The target was an antibiotic biosynthesis monooxygenase from an Acetobacteraceae bacterium. Its binding site comprised strand residues, neighbouring helices and loops, and part of the N-terminal region. The binder, a 126-residue nanobody, approached mainly through CDR2 and CDR3.

Target sequence: MAAKAKVTQTSAQRAHKAENKGKDAPKSLYAVITALPGHEAEVSKLLDGMAKNVRAEKGCVRYEIYTLASDPKVFHVEESYKNDKAFQAHVSQEYGKKFNEAIKPIVKDGAAEVVFLTNQK

Starting nanobody sequence: EVQLVESGGGLVQPGGSLRLSCAASGRTSSLKSMAWFRQAPGQEREFVAGILLSTAFKLYADSVRGRFTNSRDNSKNTLYLQMNSLRAEDTAVYYCAASTKNLGDEIVLTEPFEYWGQGTLVTVSS

Here is the predicted structure of the unmutated complex.
Amino acid sequence: MAAKAKVTQTSAQRAHKAENKGKDAPKSLYAVITALPGHEAEVSKLLDGMAKNVRAEKGCVRYEIYTLASDPKVFHVEESYKNDKAFQAHVSQEYGKKFNEAIKPIVKDGAAEVVFLTNQK
Amino acid sequence: EVQLVESGGGLVQPGGSLRLSCAASGRTSSLKSMAWFRQAPGQEREFVAGILLSTAFKLYADSVRGRFTNSRDNSKNTLYLQMNSLRAEDTAVYYCAASTKNLGDEIVLTEPFEYWGQGTLVTVSS
């Protein structure tokens, strides 16, 4: 049996946990929301409303909305929250649920794609 | 108290498509994150795709981004994985996993997931 391959997974998980001492570290991510053709203005307006709510969260450090320079249908939202607790509070908000339902019929794949980031200093 | 049952695996040619399903039952209202993992023989179990249930945020491994789409049935606790443009290296047993926590960057790790299905085999071969 391939015992070496099975064992190395556990070691990587332990190393990641040791490095993840930062439950108090900022939680950073970017979200990609791709408006379906003809829905760019509506997505932009919904994001403006979402930004007002998110920026008012005590734990929100950053919430900035961009589009790709090459394609204005693709919205890129740069987000940071003070720590994991602040991120959990953010994803639990009812205005976020309403926003996610509103974009579902007008964006690619019905939702944002999210990529988590590690601060490199 | 949560059971996960995967289905939809099978044999498909390179370039083909499959749709996997993961039906969740039991105390499913407590679930906050779900994900697909896969394991090929002799390899580590690796993250494929995830979803934060409260926000519908979707996450993908780089190796599948653009080819796979995860989604959830609007009526219930079923997670789907639409796999397009399949390649031989996608051959693996695919596992559905669920957690009661809103996972951030830990969604790519196996340990935070409390519930697992038994897996469904996908074979991509000519």

Numbering is sequential along each chain and follows no antibody scheme. All structures and binding changes were computed, and none was confirmed by measurement. Each trial began from the working design, the best one so far.

## Trial 1: L59->R and E111->Y

In the prediction, L59->R with E111->Y appeared to compromise binding severely. Binder L59 had rested against target V114 and F116, while binder E111 had formed a salt bridge with target K17. No reliable pose emerged, and the effects of the two edits could not be separated.

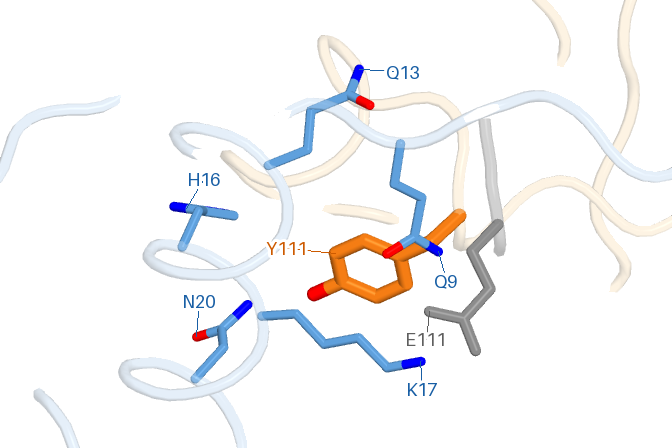
E111->Y is shown with the old side chain gray, the new one orange, and target residues, including Q13 and K17, blue. Dashes in these pictures mark polar contacts in a single prediction; the discussion ignores those that don't recur across predictions.

## Trial 2: E111->N

The computed outcome of E111->N was a large loss of binding. Asparagine is shorter than glutamate and uncharged, so weaker attraction to target K17 may have contributed, although the variant could not be placed with confidence.

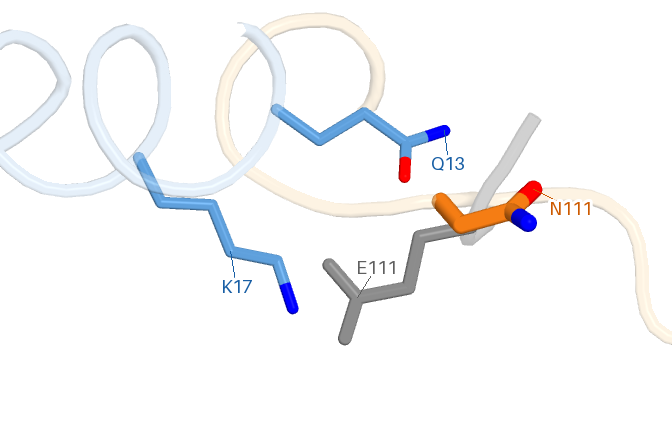
E111->N is laid onto the earlier pose beside target Q13 and K17.

## Trial 3: N102->M and G104->I

N102->M with G104->I left the nanobody a much weaker predicted binder, with no dependable pose. Binder N102 had touched target V91 and hydrogen-bonded through its backbone to target Q88, while binder G104 had grazed target F87 and F116. Larger hydrophobic side chains may have distorted this part of CDR3.

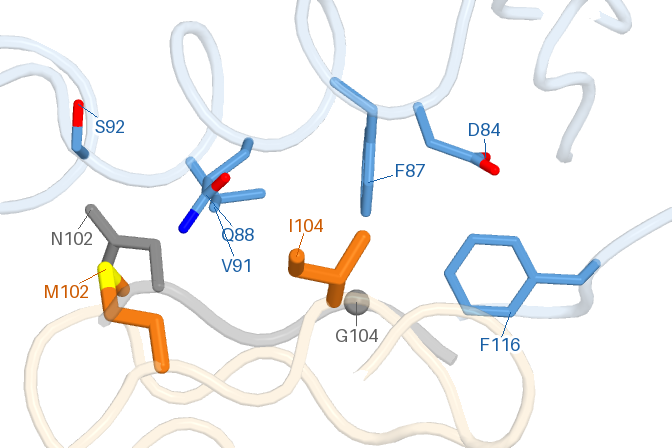
N102->M and G104->I are shown near target F87, Q88, V91 and F116.

## Trial 4: L52->I and T55->P

Relative to the working design, L52->I with T55->P gave a poorer predicted binder. Binder position 52 lost its faint contact with target F87. Proline at 55 still met target V91 but lacked threonine's backbone hydrogen bond to target N100. Losing these contacts without compensation plausibly explained the decline.

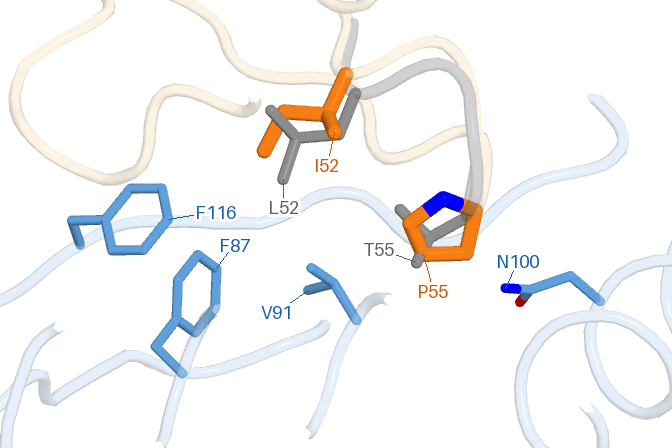
T55->P and L52->I are shown with target F87, V91 and N100.

## Trial 5: N102->L

N102->L was assessed computationally as probably a much worse binder. No trustworthy pose replaced the one in which asparagine met target Q88 and V91. Leucine is similar in size, which suggested that the loop depended on asparagine's polarity or backbone preferences.

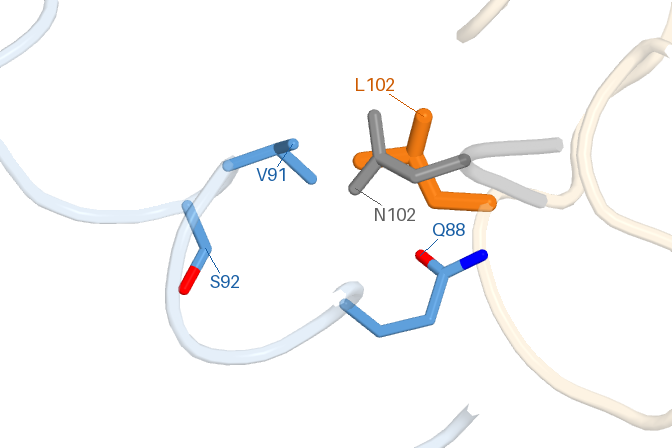
N102->L is shown beside target Q88, V91 and S92.

## Trial 6: K58->H and N102->I

As modelled, K58->H with N102->I appeared to impair binding greatly. Binder K58 had touched target A111 and hydrogen-bonded to the backbone of target D109, while its main chain paired with target A112 and V114. The new arrangement was uncertain, and another hydrophobic replacement of binder N102 could have sufficed to cause the loss.

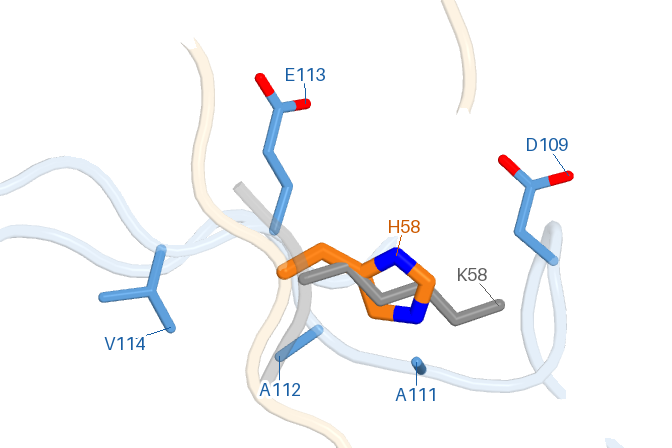
K58->H is shown with target D109, A111, A112 and V114.

## Trial 7: G104->R and T110->V

The predicted result of G104->R with T110->V was a steep loss of binding, without a convincing pose. Both original residues had made only light contact, binder T110 with target Q9 and Q13. Those contacts explained little, though CDR3 may have needed glycine's smallness or flexibility.

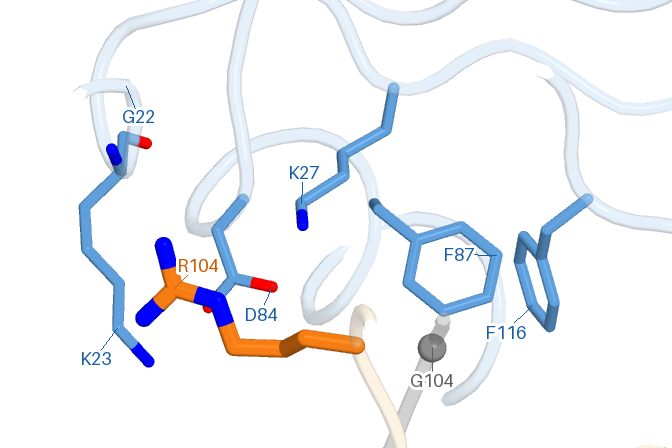
G104->R is laid onto the earlier pose near target K27, D84, F87 and F116.

## Trial 8: D105->W

D105->W left the nanobody a far weaker binder in the prediction. Binder D105 had formed a salt bridge with target K27 and lain against target F116. Tryptophan removed the charge and added bulk, either of which might explain why no reliable pose was found.

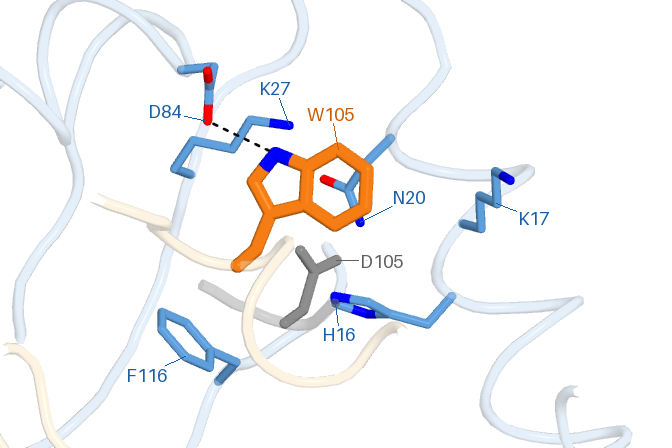
D105->W is shown near target K27, D84 and F116.

## Trial 9: K58->I and G104->W

Compared with the working design, K58->I with G104->W made a much poorer predicted binder, whose placement was unresolved. Isoleucine could not supply lysine's hydrogen bond to target D109, but the variant also shared a bulky replacement of binder G104 with two earlier losses.

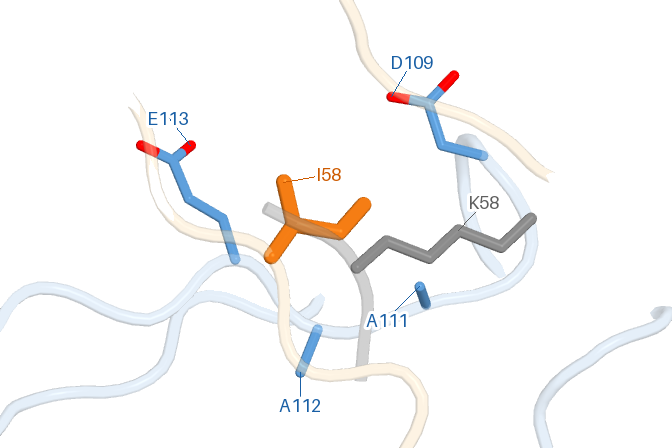
K58->I is shown beside target D109, A111 and A112.

## Trial 10: T110->S

The computation marked T110->S as probably neutral for binding. Serine still brushed target Q9, though no longer target Q13, suggesting that threonine's methyl group mattered little. The edit was not retained.

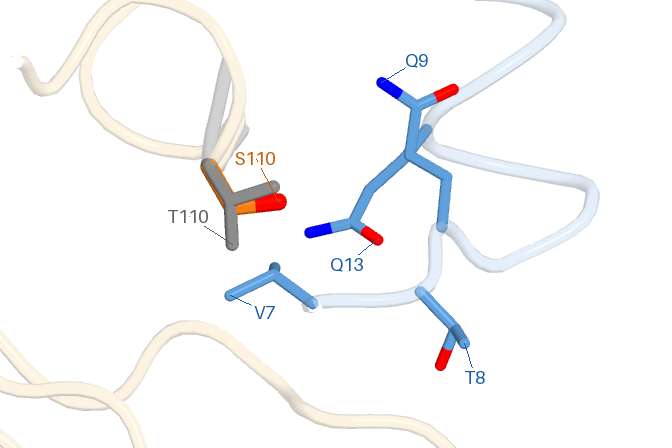
T110->S is shown with target T8, Q9 and Q13.

## Trial 11: L52->V and E111->Y

According to the prediction, L52->V with E111->Y appeared to weaken binding sharply, leaving no credible pose. Binder L52 had only skimmed target F87, whereas binder E111 had paired with target K17. Trial 2 made the glutamate's removal the likelier cause.

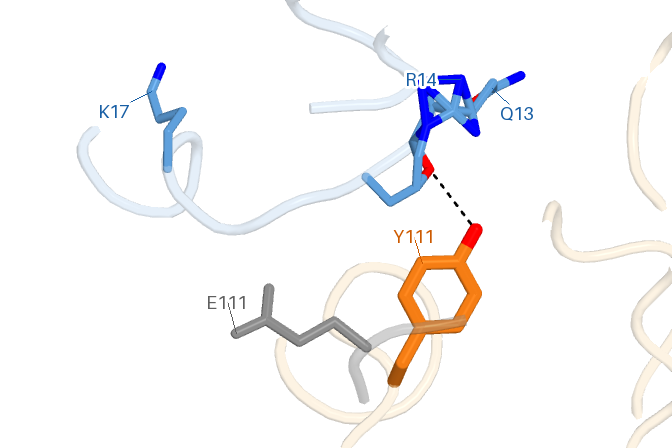
E111->Y is shown near target Q13, R14 and K17.

## Trial 12: E111->F

The modelled outcome of E111->F was a large loss of binding, and the new contacts were indeterminate. Like asparagine and tyrosine, phenylalanine offered no negative charge to target K17, consistent with a preference for an acidic side chain here.

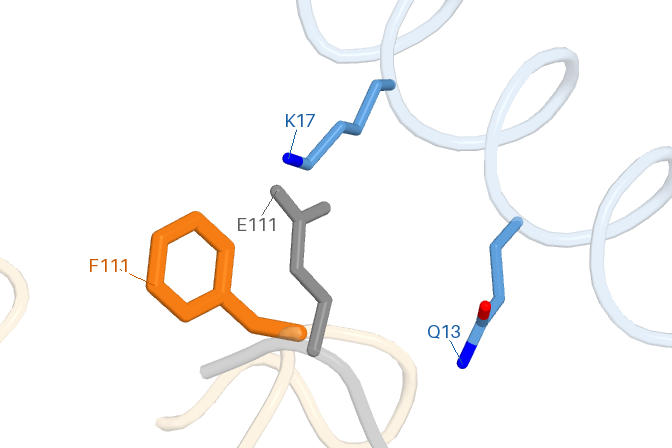
E111->F is laid onto the earlier pose next to target Q13 and K17.

## Trial 13: L52->E and F57->I

L52->E with F57->I left a much weaker predicted binder that could not be reliably positioned. The first edit introduced charge near hydrophobic target F87, and the second removed a ring that had rested on target A112 and V114. Either could have been costly. The starting sequence remained the working design.

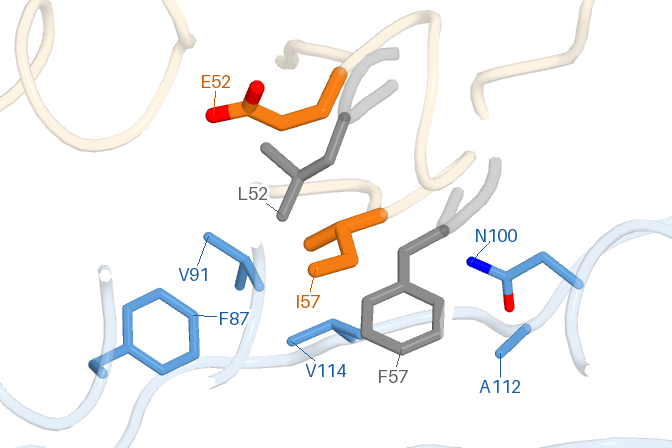
F57->I and L52->E are shown with target F87, A112 and V114.

## Trial 14: S54->V and T55->W

Relative to the working design, S54->V with T55->W made a better predicted binder, and both edits were carried forward. Valine lost serine's hydrogen bond to the backbone of target V91, but binder W55 now bonded to that backbone. Although threonine's bond to target N100 disappeared, the indole lay against target M50, H90, V91, G96 and N100, and binder L52 gained contact with target F116. This broader packing probably drove the gain, but neither edit was tested alone.

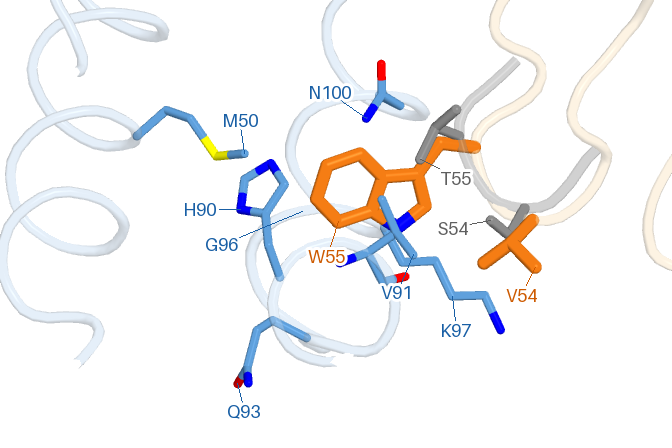
T55->W and S54->V are shown among target M50, H90, V91, G96 and N100.

## Trial 15: K58->L and F113->Y

K58->L with F113->Y was computed to give a probably better binder, and both edits were kept. Binder L58 lost the hydrogen bond to target D109 but preserved the contact with target A111 and the main-chain pairing with target A112 and V114. Binder position 113 had no persistent target contact before or after. The contacts therefore did not explain the gain.

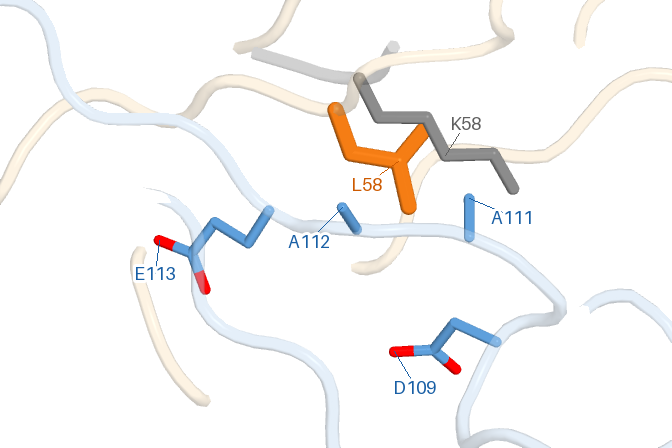
K58->L is shown alongside target D109, A111 and A112.

## Trial 16: W55->P and V108->P

In the model, W55->P with V108->P appeared to compromise binding heavily. Binder P55 touched only target V91 and N100, without tryptophan's hydrogen bond. Binder P108 lost valine's backbone hydrogen bond to target Q13 and its contact with target H16. The pose shifted: binder V54 reached target K97, while binder E44 parted from target T8, Q9 and T10. Either proline, being rigid and unable to donate a hydrogen bond, could have contributed.

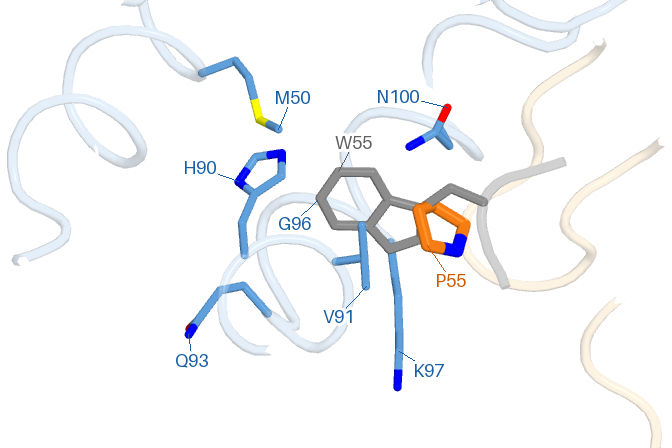
W55->P is shown among target M50, H90, V91 and N100.

## Trial 17: F57->W

The predicted outcome of F57->W was a gain in binding, and the edit was adopted. Phenylalanine had contacted target A112 and V114. Tryptophan kept the latter and reached target L29, F87 and V91, apparently bridging hydrophobic surfaces on the strands and helix. The backbone hydrogen bond from binder N102 to target Q88 disappeared, so that bond alone was unlikely to explain the earlier sensitivity of position 102.

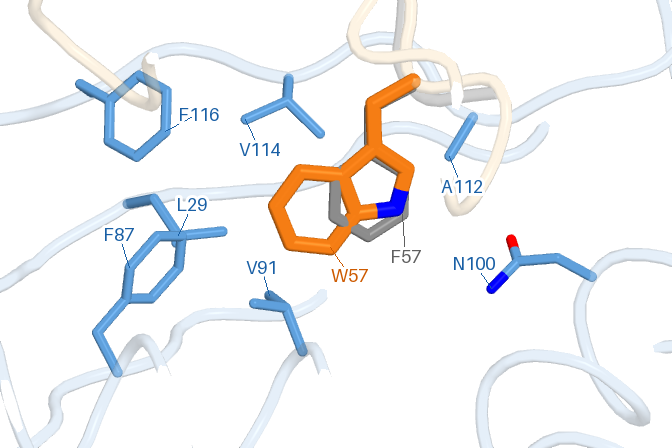
F57->W is shown with target L29, F87, V91 and V114.

## The resulting design and the target's preferences

The best design came from trial 17 and carried S54->V, T55->W, F57->W, K58->L and F113->Y. It was predicted to bind far better than the start, with a confidently modelled interface.

Final sequence: EVQLVESGGGLVQPGGSLRLSCAASGRTSSLKSMAWFRQAPGQEREFVAGILLVWAWLLYADSVRGRFTNSRDNSKNTLYLQMNSLRAEDTAVYYCAASTKNLGDEIVLTEPYEYWGQGTLVTVSS

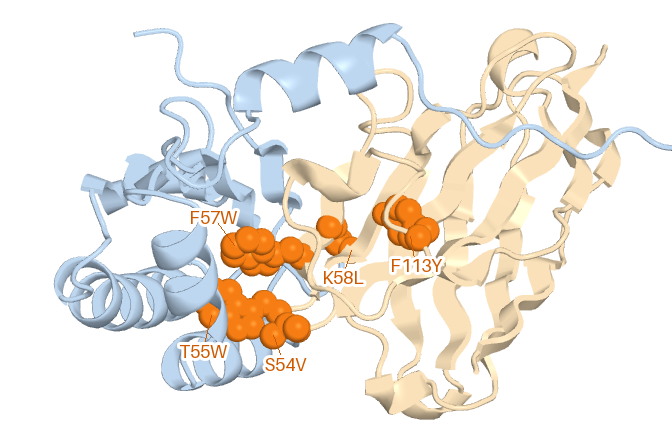
The final complex is shown with the target pale blue, the binder pale orange, and side chains that differ from the start as orange spheres.

The predictions favored a hydrophobic CDR2, with tryptophan at binder position 55 against the target helices and at 57 between helix and strands. Leucine suited binder position 58, whose backbone paired with the target, while binder L52 and L59 covered target F116. Salt bridges joined binder D105 to target K27 and binder R65 to target E113, which binder Y60 also touched. Binder E44, L109, T110 and E111 engaged the N-terminal region.

In CDR3, the predictions favored keeping N102 and the acidic D105 and E111, although binder E111 ended up hydrogen-bonded to target Q9 rather than paired with target K17. They disfavored hydrophobic replacements at all three positions. Paired edits also argued, less conclusively, against bulk at binder position 104, proline at 55 or 108, and charge at 52 or 59.